Substitutions in a minibinder designed against a DnaJ domain-containing protein

The target, a DnaJ domain-containing protein from Bacilli, had the sequence: MNNTEFYDRLGVSKNASPDEIKKAYRKLSKKYHPDINKDPGAEDKYKEVQEAYETLSDPQKRSAYYQYGPA

The starting design, a 76-residue minibinder, had the sequence: MSIRRKKELNRKRFEELFREMLTTYKNLRRKAAQGQASKGQKKRTKEEISRLFDEMFDLQDEQEELDEMEARLRSQ

Folding the sequences together gives this model.
Amino acid sequence: MNNTEFYDRLGVSKNASPDEIKKAYRKLSKKYHPDINKDPGAEDKYKEVQEAYETLSDPQKRSAYYQYGPA
Amino acid sequence: MSIRRKKELNRKRFEELFREMLTTYKNLRRKAAQGQASKGQKKRTKEEISRLFDEMFDLQDEQEELDEMEARLRSQ
Repeated sequence: MNNTEFYDRLGVSKNASPDEIKKAYRKLSKKYHPDINKDPGAEDKYKEVQEAYETLSDPQKRSAYYQYGPA
Repeated sequence: MSIRRKKELNRKRFEELFREMLTTYKNLRRKAAQGQASKGQKKRTKEEISRLFDEMFDLQDEQEELDEMEARLRSQ
């Protein structure tokens, strides 16, 4: 029941533009990439970022998420 | 050029960029461990790695568009 979770994972507002979402995704993906960042938890963070971006980068999935939350 | 052919070329280009990024990163780590990487060399290498990632991200975006186009054609 956290309707802002994916936005929080990317560090962007619910009103973020597609460009802002893409920039956040790219920054976090570089930071946590498992072949570059060997810190504990980096791979989990990387997966969380990928999951959030998969939903927020698709206009239909984003619209459904905005209206109904995580489904 | 067909969608399938373009997807294959993009996949190959992505693999080339990924290998270049890993090689660049491994070389930086080796020189740094040996005390042979100046601060300026580390900065330039990190910027190169970031540029390679951005190119790979652009290819990922294109691949998703090609996948969507291919799926739409199959459903017709």

The site spanned a basic helical stretch of the target (K22, Y25, R26, S29, K30) and an adjoining loop (H33, D35, I36). The binder's first helix met the loop, while its second lay along the basic stretch. All structures were computed, and every statement about binding came from a predicted interface score rather than an experiment. Each variant was built on and compared with the best design so far, called the reference. Substitutions always refer to the binder.

The first variant was M21G/Y25F/D58Y. In the starting design, binder M21 and Y25 rested against target I36, with Y25 also hydrogen-bonding to its backbone, and binder D58 formed a salt bridge with target R26. Predicted binding was much weaker, and the complex could not be modelled with confidence. The variant removed a nonpolar side chain, a hydroxyl and a negative charge together, so the loss could not be assigned to any one.

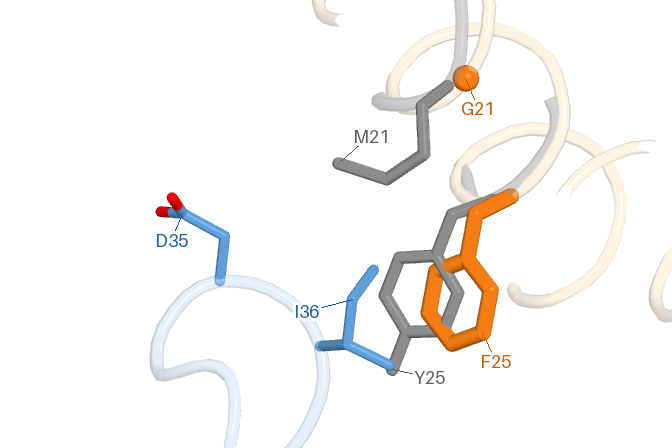
Y25F and M21G laid onto the reference pose near target D35 and I36, with old side chains in gray, new ones in orange and target residues in blue. Here and below, any dashes link polar atoms that lie close in one sampled model; the text follows the consensus of the predictions, so the two can differ.

D54N altered a residue of the second helix that formed a salt bridge with target K30. It was expected to reduce affinity greatly, and no reliable pose emerged. Asparagine is nearly the same size as aspartate but neutral, which suggested that the charge mattered beside this lysine.

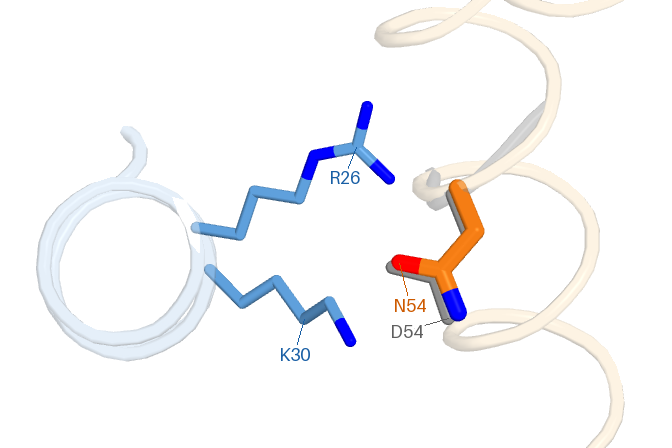
D54N laid onto the reference pose, with target R26 and K30.

F57Y added a hydroxyl to a ring that lay against target Y25, R26, S29 and K30. The variant was far inferior by the score, and its placement on the target was uncertain. The site may have offered no room or hydrogen-bonding partner for a polar group at the ring's tip.

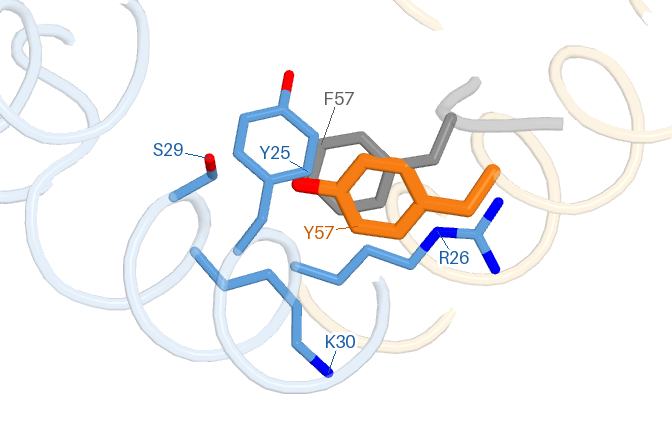
F57Y beside target Y25, R26, S29 and K30.

F53L replaced the ring that contacted target K30, H33 and I36, where the helix meets the loop. Predicted binding weakened sharply, again without a dependable pose. Leucine is also hydrophobic, but its shorter, branched shape probably fitted this junction poorly.

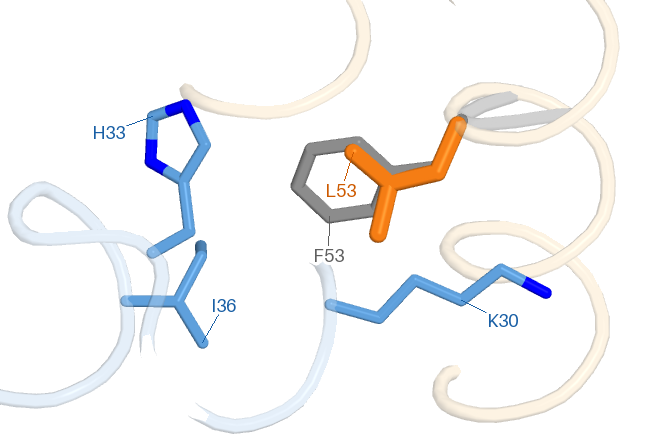
F53L laid onto the reference pose, with target K30, H33 and I36.

E64R reversed the charge of a second-helix residue that had no consistent contact with the target. It was expected to enhance affinity and became the new reference. The arginine only grazed target Y53, too little to explain the gain alone. Removing a negative charge near the target's acidic E54 may have helped.

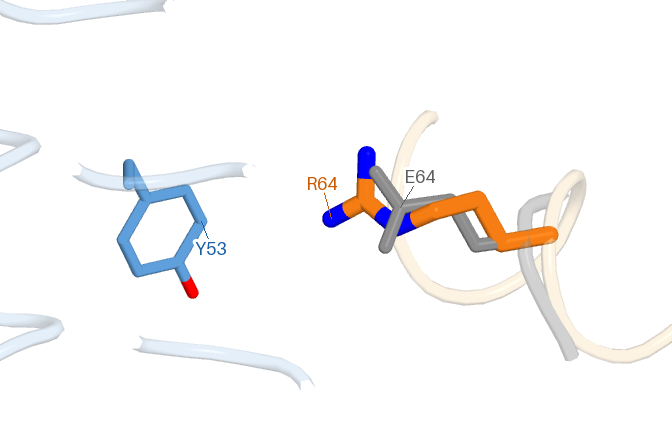
E64R near target Y53.

L22R/D54Y/F57Y changed the binder leucine resting on target D35, the aspartate paired with target K30 and the ring lying along the basic helix. Predicted binding was far weaker, and no trustworthy pose was found. This agreed with the earlier single substitutions at positions 54 and 57, and left the effect of L22R unknown.

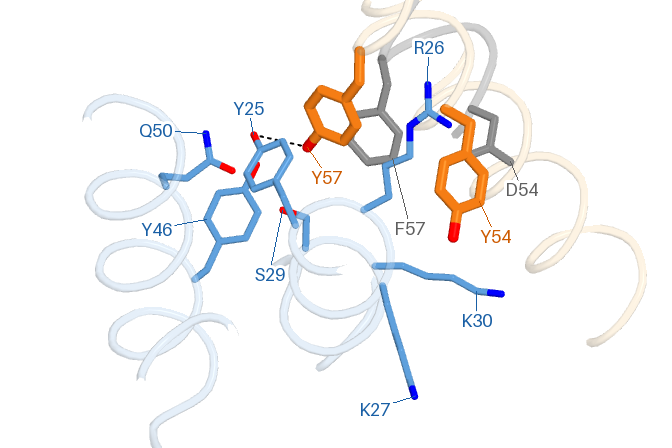
F57Y and D54Y among target residues including Y25, R26, S29 and K30.

E8Q neutralized a glutamate early in the first helix that made no lasting contact with the target. Predicted binding was essentially unchanged, and the reference was kept. The glutamine also stayed clear of the target, so this charge appeared to matter little.

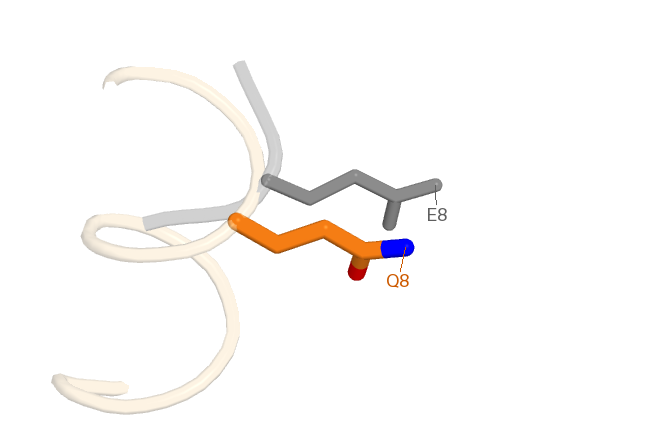
E8Q, with no target residue close enough to be drawn.

K12E/E68R/R74A changed one residue in the first helix and two toward the end of the second, none of them in steady contact with the target. The variant was far superior by the score, and all three substitutions were carried forward. Binder R68 now lay against target D58, while E12 and A74 remained off the interface. Binder R64 settled onto target Y53 and formed a salt bridge with target E54, and binder D61 gained a hydrogen bond to target Y53. Two contacts lapsed: binder M21 with target I36, and the salt bridge of binder D61 with target K22. The interface thus extended along another target helix toward an acidic patch. Positive charge facing that patch was a plausible cause, although this variant did not separate the three substitutions.

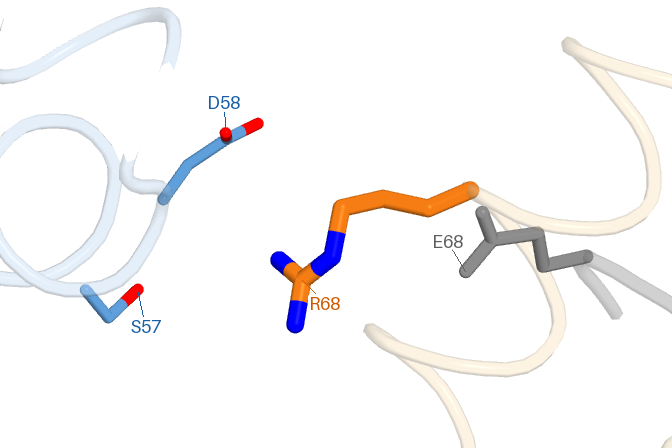
E68R beside target S57 and D58.

F53Y placed a hydroxyl on the ring touching target K30, H33 and I36. A large reduction in affinity was expected. The tyrosine kept contact with target K30 and H33 and hydrogen-bonded to the histidine, but no longer touched target I36. Binder Y25 also lost its hydrogen bond to the I36 backbone. The added hydroxyl probably shifted the binder's seating on the loop, at a cost its own bond did not repay.

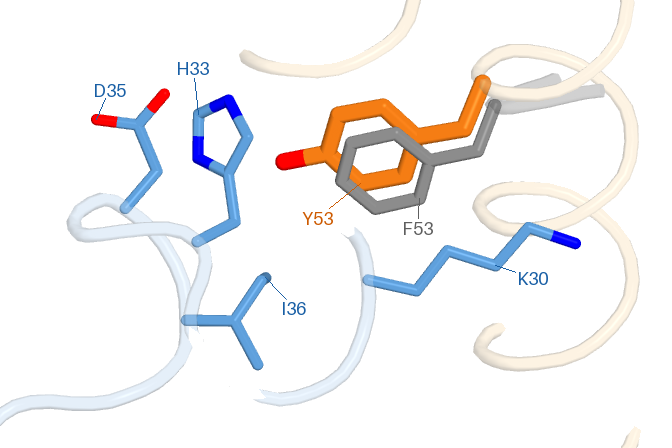
F53Y with target K30, H33, D35 and I36.

F14Y made the same chemical change in the first helix, at a residue with no regular target contact. The variant was comparable by the score and was not retained. The tyrosine did not engage the target either, which likely explained why a hydroxyl was tolerated here.

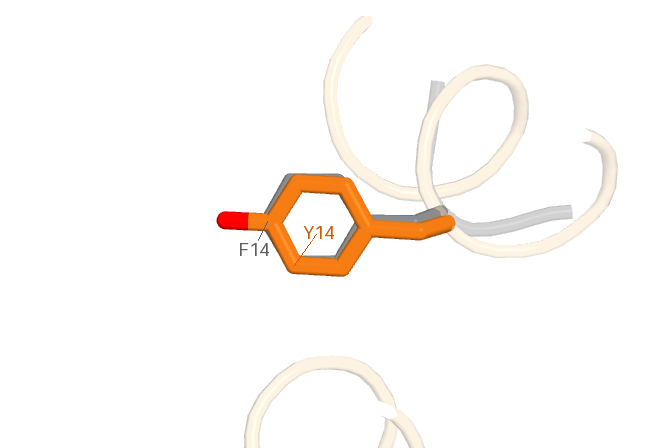
F14Y, with no target residue within drawing range.

F18N/R64A/R68Y replaced binder F18, which in the reference touched target H33, together with the arginines that contacted target Y53, E54 and D58. Predicted binding fell steeply. None of the new residues held a target contact, and binder D61 lost its hydrogen bond to target Y53. The original contacts of binder M21 with target I36 and binder D61 with target K22 returned. This resemblance to the starting interface pointed to the missing arginines, though their share was not isolated.

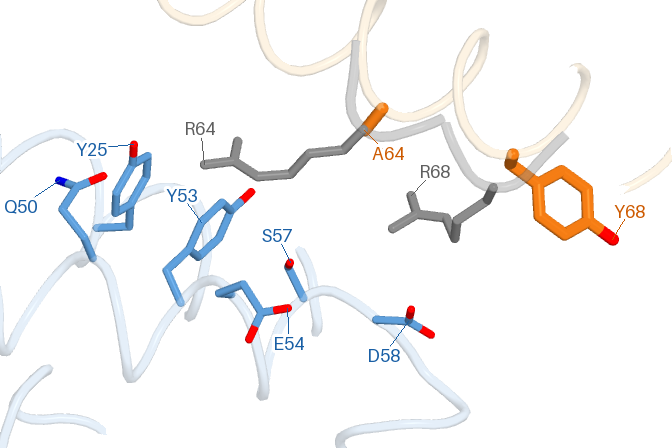
R64A and R68Y near target residues including Y53, E54, S57 and D58.

F18S/F53M/E62D replaced the ring on target H33, the ring on target K30, H33 and I36, and a glutamate outside the interface. Little change in affinity was expected, and the reference stood. Binder S18 and D62 made no steady contacts, while M53 reached target K30 and H33 but not I36. Barring compensation among the substitutions, neither the ring at position 18 nor contact between position 53 and target I36 was essential. Flexible, unbranched methionine may have adapted to the junction better than leucine or tyrosine.

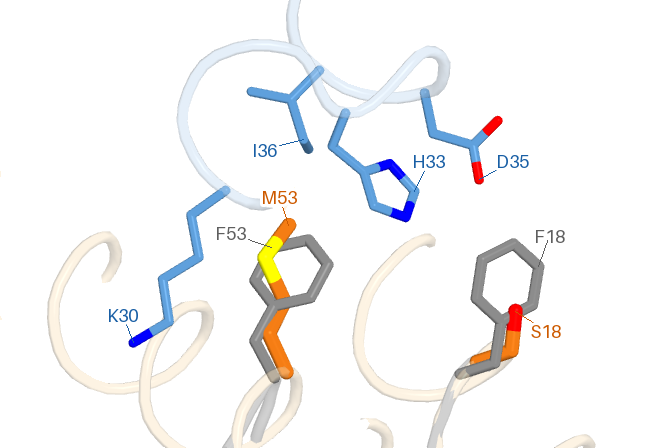
F53M and F18S with target K30, H33, D35 and I36.

S50W/F53L/D61E changed the serine hydrogen-bonded to target K30, the ring at the junction, and the aspartate that linked target R26 and Y53. The variant was markedly inferior by the score. Binder W50 lay against target K30 without the hydrogen bond, L53 touched only target K30 and H33, and binder I49 picked up target I36. The longer E61 still bonded to and touched target Y53 but lost the salt bridge to target R26, and binder R64 lost its bridge to target E54. These polar losses may have contributed, but F53L had already been unfavorable alone.

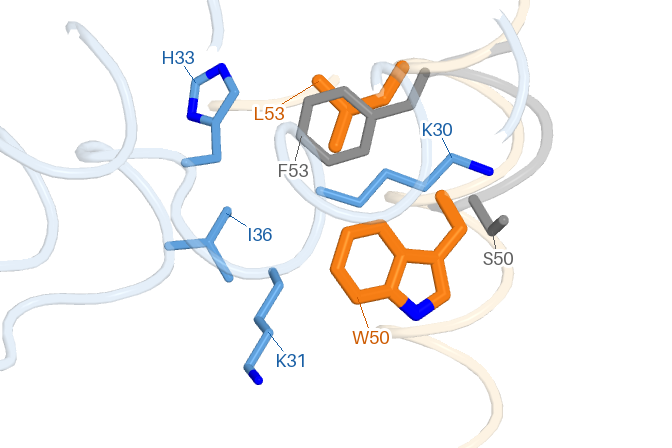
F53L and S50W with target K30, K31, H33 and I36.

R68N replaced only the arginine lying against target D58. Predicted binding was weaker. The asparagine made no stable contact, and the salt bridge between binder R64 and target E54 disappeared too. This isolated a contribution from R68, whose length and charge probably helped hold this end of the helix against the acidic patch.

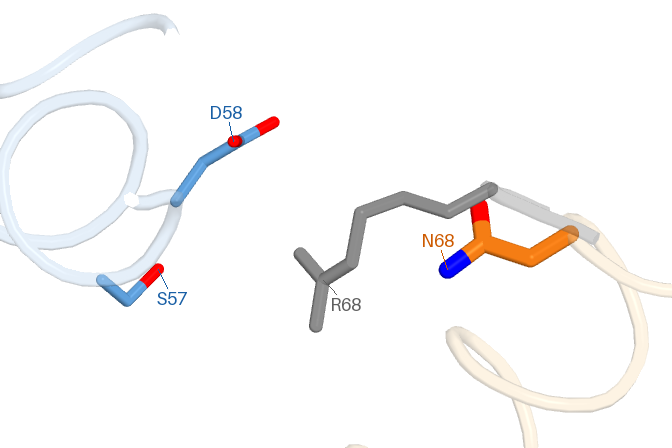
R68N beside target S57 and D58.

R5E reversed a charge near the binder's N-terminus, at a residue that did not engage the target. Predicted binding stayed about level, and the substitution was not adopted. The glutamate made no contact either, suggesting that charge counted for little so far from the site.

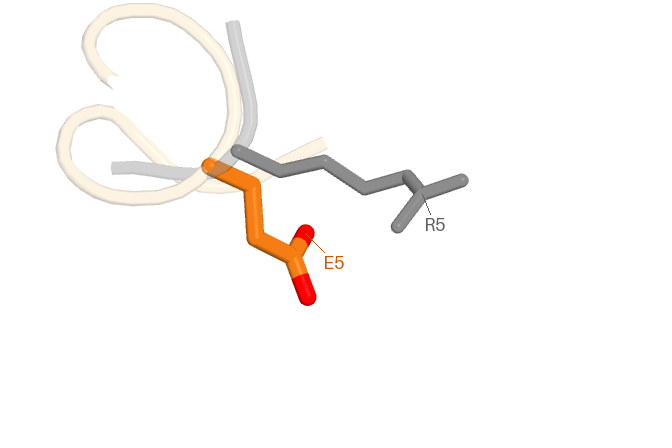
R5E, with no target residue near enough to appear.

F53H/Q60E/R68K altered the junction ring, a glutamine that brushed target Y25 and the arginine on target D58. It was expected to reduce affinity severely, and the pose could not be established. A polar histidine at the otherwise nonpolar position 53 was a likely contributor, but whether lysine could stand in for R68 remained unresolved.

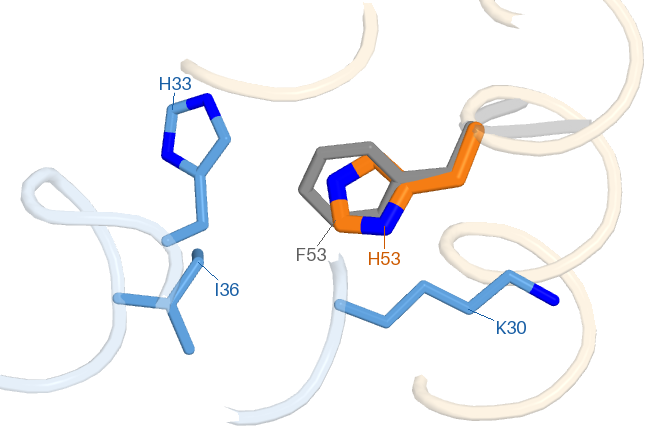
F53H laid onto the reference pose, with target K30, H33 and I36.

F53K/F57W/D61Q replaced both rings that bore on target K30 and its neighbors, along with the aspartate bound to target R26 and Y53. Predicted binding was very much weaker, with no credible pose. A lysine beside target K30, a bulkier ring against the helix and a lost charge opposite target R26 could each have been responsible.

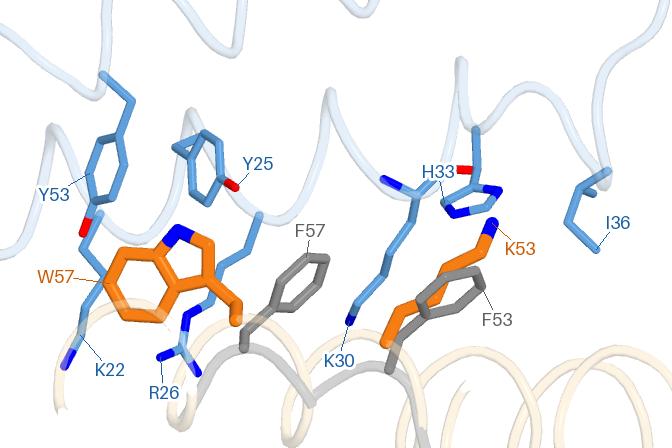
F53K and F57W laid onto the reference pose, among target residues including Y25, R26, K30, H33 and I36.

The best design overall carried K12E/E64R/E68R/R74A. It was far superior to the start by the score, and its interface was predicted with confidence.

Its sequence was: MSIRRKKELNRERFEELFREMLTTYKNLRRKAAQGQASKGQKKRTKEEISRLFDEMFDLQDEQRELDRMEARLASQ

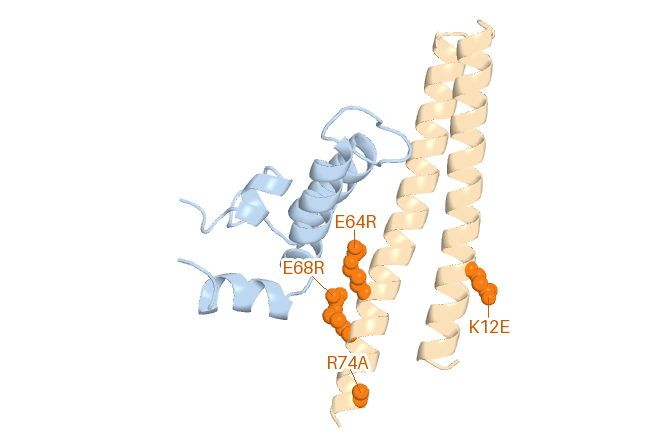
The final complex, with the target in pale blue, the binder in pale orange and side chains that differ from the start as orange spheres.

The predictions favored a binder whose second helix presented a nonpolar center, with acids facing the target's basic residues and arginines facing its acidic patch. At the center, they favored phenylalanine at binder position 57, against target Y25, R26, S29 and K30, and at position 53, against target K30, H33 and I36. Methionine was the only alternative tolerated at 53, in one combined variant. Binder D54 appeared to need its charge for target K30. Binder R64 on target Y53 and E54, and R68 on target D58, extended the interface, and each was supported by a single substitution.

The favored design also kept binder D58 and D61 opposite target R26, with D61 bonding to target Y53 as well, S50 at target K30, and L22 and Y25 on the target loop, although none was tested alone. Binder positions 5, 8 and 14, and apparently 18 and 62, were permissive. The predictions argued against adding a hydroxyl to either central ring, placing leucine at 53, neutralizing D54 or giving up the arginines opposite the acidic patch.